# Designing a nanobody against a bacterial HTH-like domain-containing protein

Target sequence: MINAKTLQAIRTAIDSAPRNAYVAELHLQIVKYANELQPLSGKAFCEALGISQAYGTEFTKMLKIAPRLRLAGMDQTRI

Starting nanobody (both chains numbered sequentially): EVQLVESGGGVVQPGGSLRLSCVASRIISDIIFIAWYRQTPGNQRDWLATIFSGDGKTYADSVKGRFTVSRDNAKNTVYLQMNSLRPEDTALYYCRDFQYDYWGQGTLVTVSS

Backbone model:
């Protein structure tokens, strides 16, 4: 089960990003919400957000990175 | 728990139109992430369109310009308006709620002369 407010927050953040920072913002959002996003495949994530399927690989990469960033002290509430 | 029921499928001639409905058993809030898919025998379900909060909408390239997704929160319903139908649009059509990862049971659309 995924919180719809989380999907909305991600959608809002990427819609507000400058074109040259779109992918950077997408990466940050996936890292920020990684714990909640674990049930989704990359395909399902892209379909839910209505973004290119090419970002399915980026989703998987960011989910793998996020736990180590949190252990290193990243505060997900400030990103 | 949310249950989803699709309806509105049927037989239609090429060039025709149908409107499918996806009725949720619970009140659809202003914040939704619901999508339409279709499936032919022996194939994976193909994503068609997603409607999300703020009435944002995205479409697969294969249906852009012909299909439109919309919602009516008072009826707890999401719609798929299908225009200019072609024989290759023949499929079982599903809606999916990403919040609860629920699927409907599907409604059959047949486009045939």
């Amino acid at each position: 089960m995924i919180n719809a407010k989380t999907l909305q927050a991600i959608r809002t953040a990427i819609d507000s990003a400058p074109r040259n920072a779109y992918v950077a913002e997408l990466h940050l959002q996936i890292v920020k919400y990684a714990n909640e996003l674990q049930p989704l495949s990359g395909k399902a994530f892209c379909e839910a957000l209505g973004i290119s399927q090419a970002y399915g690989t980026e989703f998987t990469k960011m989910l793998k990175i996020a736990p180590r960033l949190r252990l290193a002290g990243m505060d997900q509430t400030r990103i | 728990e949310v249950q989803l029921v699709e309806s509105g499928g049927g037989v239609v001639q090429p060039g025709g139109s149908l409107r499918l409905s996806c009725v949720a058993s619970r009140i659809i809030s202003d914040i939704i992430f619901i999508a339409w898919y279709r499936q032919t025998p022996g194939n994976q379900r193909d994503w068609l369109a997603t409607i999300f909060s703020g009435d944002g909408k995205t479409y697969a390239d294969s249906v852009k310009g012909r299909f439109t997704v919309s919602r009516d929160n008072a009826k707890n319903t999401v719609y798929l308006q299908m225009n200019s139908l072609r024989p290759e649009d023949t499929a079982l059509y599903y809606c999916r709620d990403f919040q609860y990862d629920y699927w409907g049971q599907g409604t059959l659309v047949t486009v045939s002369s």

All structures and binding effects described here were computed rather than measured, and experiments might show otherwise.

## CDR2 and the helix around the target's Gln8

The first round put glutamate in place of the nanobody's Ser53 and asparagine in place of Gly54, and predicted affinity fell. Ser53 had rested against the target's Gln8 and hydrogen-bonded to it, while Gly54 had no lasting contact. The variant could not be placed reliably on the target, so the cause remained unclear and the starting design was kept.

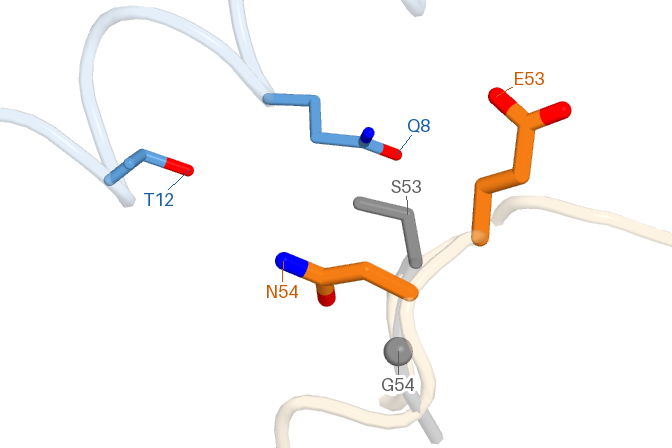
Glutamate in place of Ser53 and asparagine in place of Gly54 near the target's Gln8 and Thr12, with old side chains gray, new ones orange and target residues blue. Here and below, any dashes link polar atoms that lie close in one sampled model; only those that persist from model to model count as bonds in the text.

With leucine in place of Phe33, asparagine in place of Gly54 and arginine in place of Gly56, predicted affinity rose. In CDR1, Leu33 kept the phenylalanine's contact with the target's Leu7 and exchanged Gln8 for Ala48. Where neither glycine had engaged the target, Asn54 now lay against Gln8 and hydrogen-bonded to it through its backbone, and Arg56 formed a salt bridge with Asp15, despite resting against the like-charged Arg11. These polar additions plausibly helped, though no change was tested alone. All three were carried forward.

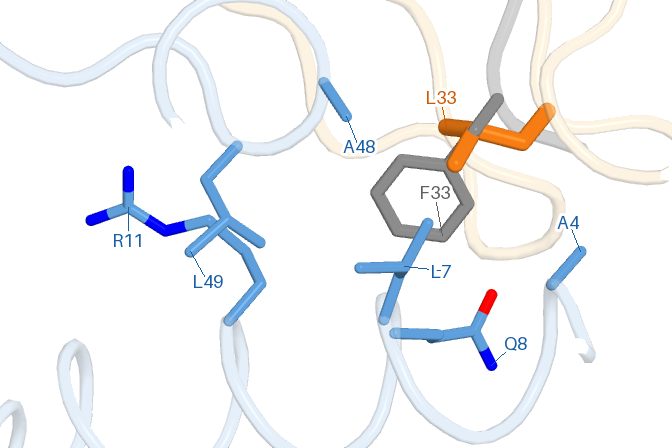
Leucine in place of Phe33, with the target's Leu7, Gln8 and Ala48.

Round three, with glutamate in place of Ser53 and leucine in place of Thr58, was predicted to boost binding. Glu53 gave up the serine's side-chain hydrogen bond to the target's Gln8, kept the backbone one, and gained a salt bridge with Lys5. Leu58 extended the threonine's contact with the target's Gly50 to Leu49 and Arg11, whose long aliphatic stem can suit a hydrophobic neighbour. This became the best design so far. It contained both changes from round one, suggesting that their effect depended on the surrounding residues.

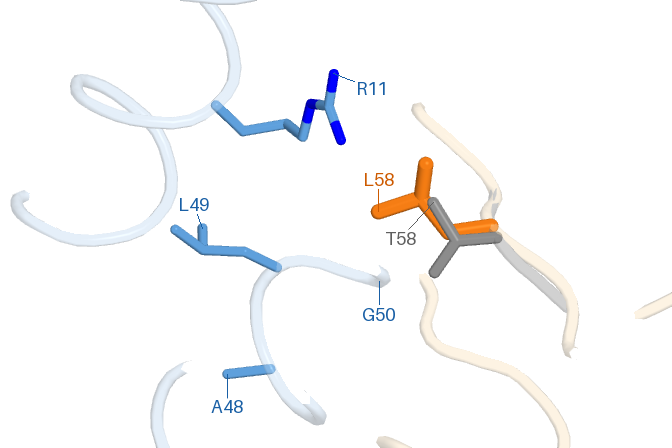
Leucine in place of Thr58, with the target's Arg11, Leu49 and Gly50.

Leucine in place of Phe52, together with isoleucine in place of Glu53, made predicted affinity fall sharply. The aromatic ring had spanned the target's Leu7, Gln8 and Arg11, whereas leucine reached only Arg11. Ile53 touched Gln8 but lost the backbone hydrogen bond and the salt bridge to Lys5, and the nanobody's Ile32 came away from the target's Ala4 and Lys5. Reduced packing and lost charge pairing may both have contributed, and the changes were dropped.

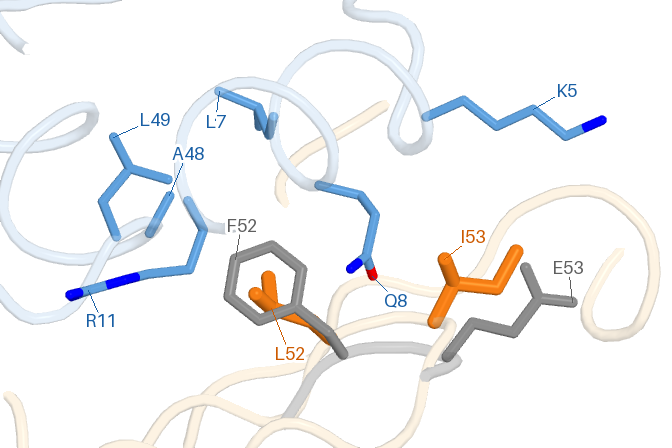
Leucine in place of Phe52 and isoleucine in place of Glu53, with the target's Lys5, Leu7, Gln8 and Arg11.

## The target's amino terminus and Glu47

Round five introduced proline in place of Ile32 and threonine in place of Arg96, which was predicted to diminish binding greatly. Ile32 had covered the target's Ala4 and Lys5, and Arg96, in CDR3, had formed a salt bridge with its Glu47. No dependable complex emerged. Threonine cannot supply that charge, and proline may have distorted CDR1, so neither was retained.

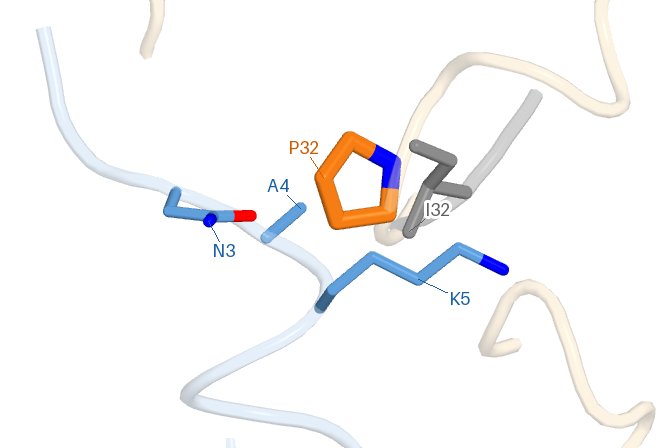
Proline in place of Ile32, laid onto the earlier design's pose beside the target's Ala4 and Lys5.

Predicted affinity also fell steeply with methionine in place of Phe98 and leucine in place of Tyr100. These CDR3 rings had rested on the target, Phe98 across Ala44, Glu47 and Ala48, and Tyr100 on Met1. The variant's position was uncertain, but aliphatic side chains may have been poor substitutes for broad, rigid rings. Both aromatics stayed.

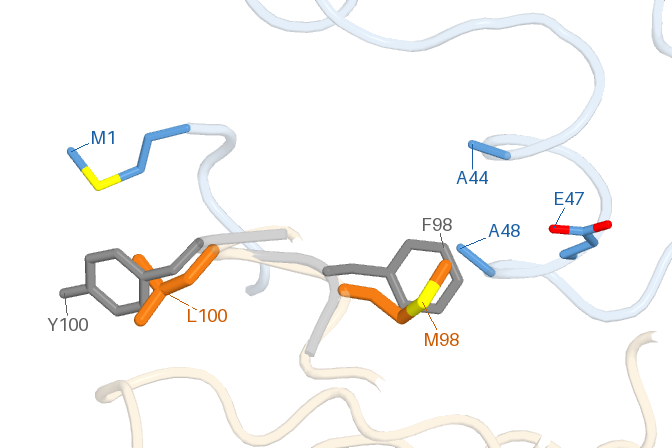
Methionine in place of Phe98 and leucine in place of Tyr100, laid onto the earlier pose with the target's Met1, Ala44, Glu47 and Ala48.

In round seven, CDR1 received aspartate in place of Ile28, asparagine in place of Asp30 and glutamate in place of Ile32, and predicted affinity fell far below that of the best design so far. Of the original residues, only Ile32 had steadily touched the target, at Ala4 and Lys5. The rejected variant had no well-defined binding mode, and the contacts did not reveal which change was responsible.

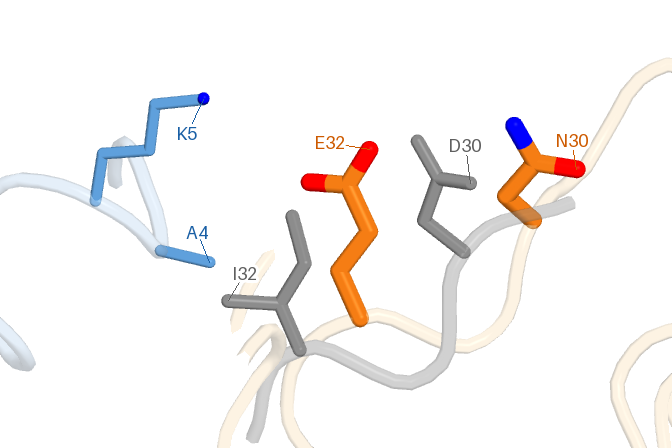
Glutamate in place of Ile32 and asparagine in place of Asp30, with the target's Ala4 and Lys5.

Combining leucine in place of Phe52 with lysine in place of Arg96 was predicted to diminish binding severely. Lysine preserved the charge that had paired with the target's Glu47, though not arginine's reach or forked hydrogen-bonding group. With no trustworthy complex to inspect, its role was unresolved, especially as Leu52 had already accompanied a large loss. The pair was discarded.

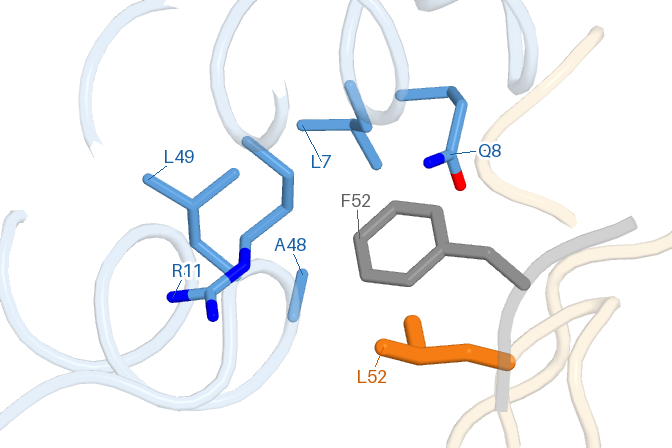
Leucine in place of Phe52, with the target's Leu7, Gln8 and Arg11.

Round nine brought leucine in place of Ile31, glutamate in place of Ile32 and valine in place of Gln99, and predicted affinity rose. Val99 preserved the main-chain hydrogen bond to the target's Ile2 and added nonpolar contact with Met1 and Ala4, a plausible source of the gain. Position 31 had no steady contact before or after, Glu32 kept Ala4 but not Lys5, and the nanobody's Glu53 lost its backbone bond to Gln8. Glu32 was thus tolerated here, which cast suspicion on its companions in round seven. This variant became the best design so far.

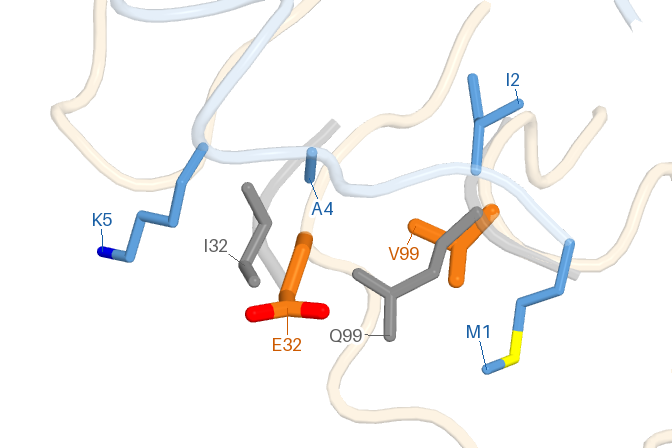
Valine in place of Gln99 and glutamate in place of Ile32, with the target's Met1, Ile2, Ala4 and Lys5.

## CDR1 and the surface around the target's Arg11

Arginine in place of Asp30, aspartate in place of Asn54 and threonine in place of Leu58 were together predicted to diminish binding. Position 30 still had no steady partner, and Asp54 reproduced the asparagine's contacts with the target's Gln8. Thr58 held on to the target's Gly50 but no longer covered Arg11. That loss may have mattered, even though the nanobody's Arg56 gained contacts with Arg11 and Thr12, and Phe52 with Leu49. The changes were set aside.

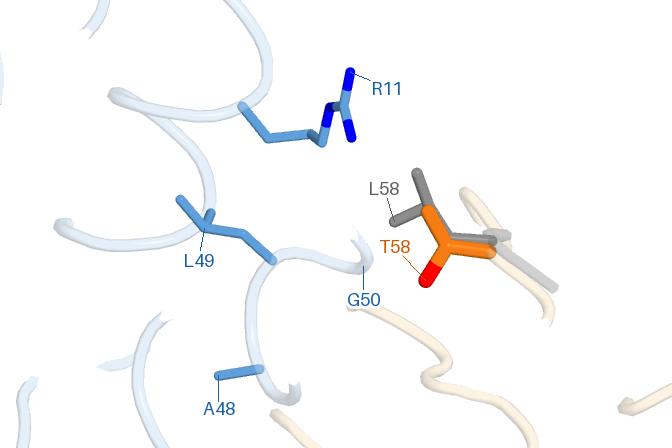
Threonine in place of Leu58, with the target's Arg11, Leu49 and Gly50.

Predicted affinity fell in round eleven, with tyrosine in place of Ser29 and methionine in place of Ile34. Neither CDR1 position consistently touched the target in either design, so the contacts offered no explanation. The original residues were kept.

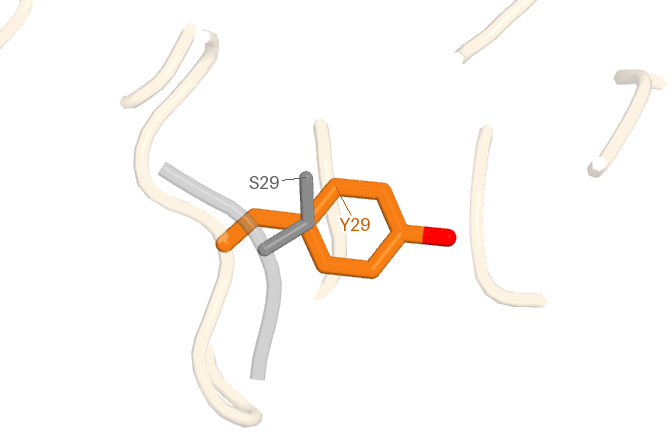
Tyrosine in place of Ser29, with no target residue close enough to be drawn.

The next round used serine in place of Leu33, serine in place of Arg56 and alanine in place of Leu58, and predicted affinity fell heavily. The longer side chains had met the target's Leu7, Asp15, and Arg11 and Gly50, respectively. Shortening them probably removed both hydrophobic packing and the salt bridge, although the variant could not be positioned with confidence. It was not pursued.

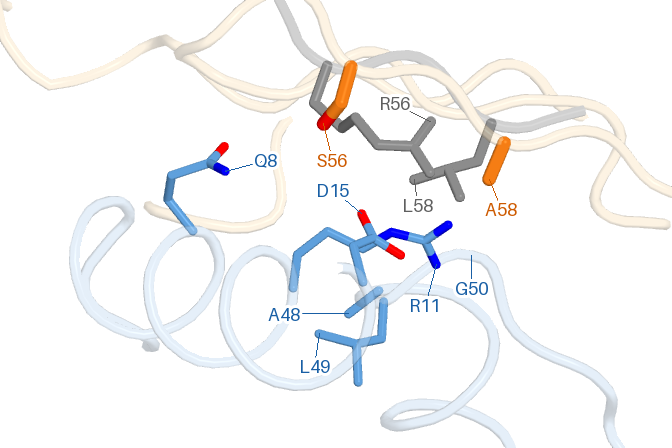
Alanine in place of Leu58 and serine in place of Arg56, with the target's Arg11, Asp15 and Gly50.

## The target's Ala44 to Gly50 and the neighbouring helix

Round thirteen, with leucine in place of Thr50, histidine in place of Asn54 and isoleucine in place of Phe98, was predicted to diminish binding greatly. The nanobody's Thr50 had touched the target's Ala48 and hydrogen-bonded to the backbone of Glu47, a bond that leucine's side chain cannot make. Asn54's fit against Gln8 and Phe98's against the Ala44 helix may also have suffered. No reliable arrangement was found, and all three changes were abandoned.

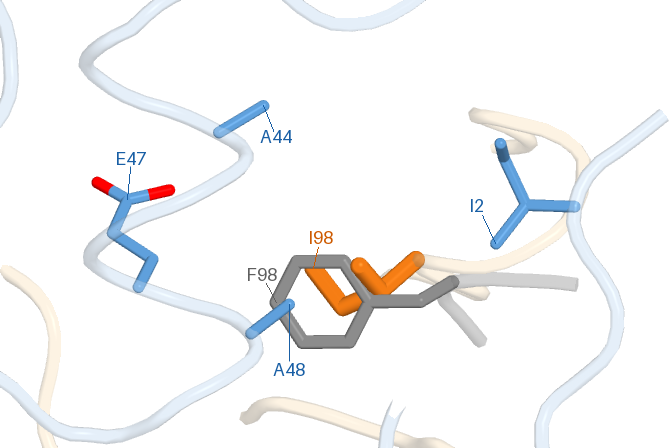
Isoleucine in place of Phe98, with the target's Ala44, Glu47 and Ala48.

A large fall in predicted affinity followed asparagine in place of Phe52, threonine in place of Leu58 and tyrosine in place of Phe98. Each made a hydrophobic contact residue more polar, which probably suited the target's Leu7, Arg11 stem and helical alanines poorly. The complex was too uncertain to show whether tyrosine's hydroxyl was itself harmful, and the best design so far stood.

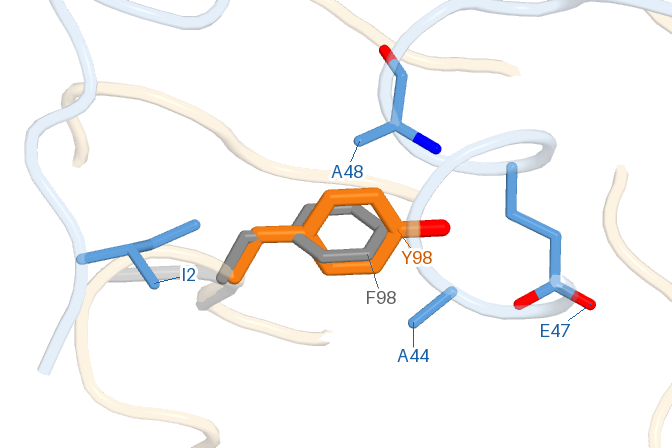
Tyrosine in place of Phe98, laid onto the earlier pose with the target's Ala44, Glu47 and Ala48.

With glycine in place of Asp55, leucine in place of Arg56 and threonine in place of Leu58, predicted affinity fell. Position 55 remained without steady contact. Leu56 only grazed the target's Arg11 and Thr12, forfeiting the salt bridge to Asp15, and the nanobody's Asn54 lost its backbone bond to Gln8. Thr58 traded packing against Arg11 for a hydrogen bond, which apparently did not compensate. None was adopted.

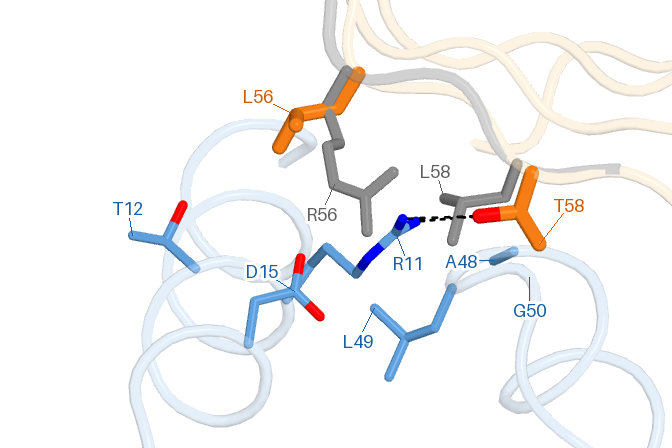
Threonine in place of Leu58 and leucine in place of Arg56, with the target's Arg11, Thr12, Asp15 and Gly50.

Isoleucine in place of Leu33, isoleucine in place of Leu58 and aspartate in place of Arg96 were predicted to diminish binding drastically. The isoleucines altered the shape of side chains that had met the target's Leu7, Arg11 and Gly50, while aspartate put a negative charge where arginine had paired with Glu47. Repulsion was a plausible cause, but this variant, also discarded, gave no credible complex in which to check.

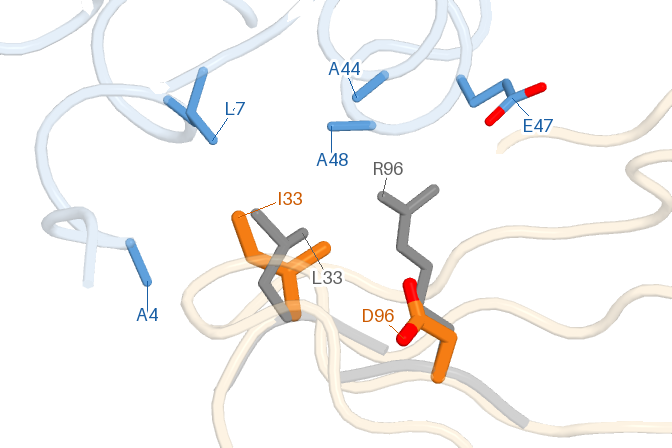
Isoleucine in place of Leu33 and aspartate in place of Arg96, laid onto the earlier pose with the target's Leu7 and Glu47.

## What the target asks of a binder

The best design overall came from round nine and included the changes from rounds two and three. Its interface was confidently modelled, and its predicted affinity was far above that of the starting nanobody.

Final sequence: EVQLVESGGGVVQPGGSLRLSCVASRIISDLELIAWYRQTPGNQRDWLATIFENDRKLYADSVKGRFTVSRDNAKNTVYLQMNSLRPEDTALYYCRDFVYDYWGQGTLVTVSS

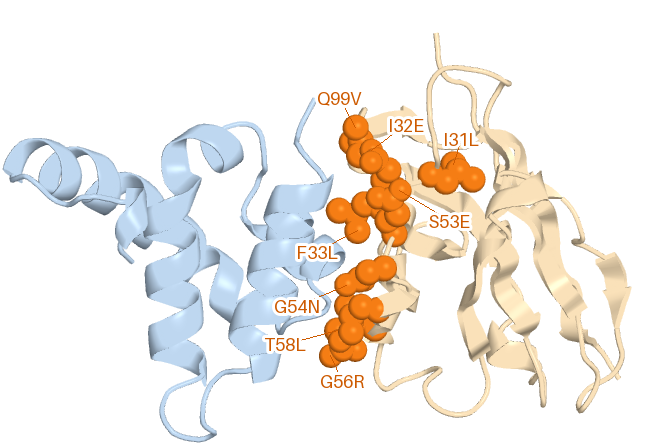
The final complex, with the target pale blue, the nanobody pale orange and side chains differing from the start as orange spheres.

The predictions favored hydrophobic packing bordered by complementary charges, although changes were always tested in groups. The nanobody's Phe52 and Leu33 covered the target's Leu7, Leu58 met Arg11 and Gly50, and Phe98 lay across Ala44, Glu47 and Ala48. At the target's amino terminus, Val99 and Tyr100 packed against Met1, with the main chain of Val99 bonded to Ile2.

The favored charges were glutamate at nanobody position 53 for the target's Lys5, arginine at 56 for Asp15 and arginine at 96 for Glu47. That glutamate also accepted hydrogen bonds from the nanobody's Thr50 and framework Tyr37 and Trp47, while Asn54 engaged the target's Gln8.

The predictions argued against replacing Phe52, Phe98 or Arg96, even conservatively, against shrinking Leu33 or Leu58, and against removing the charges at 53 and 56. Nanobody positions without steady contacts could not be assumed free to vary either.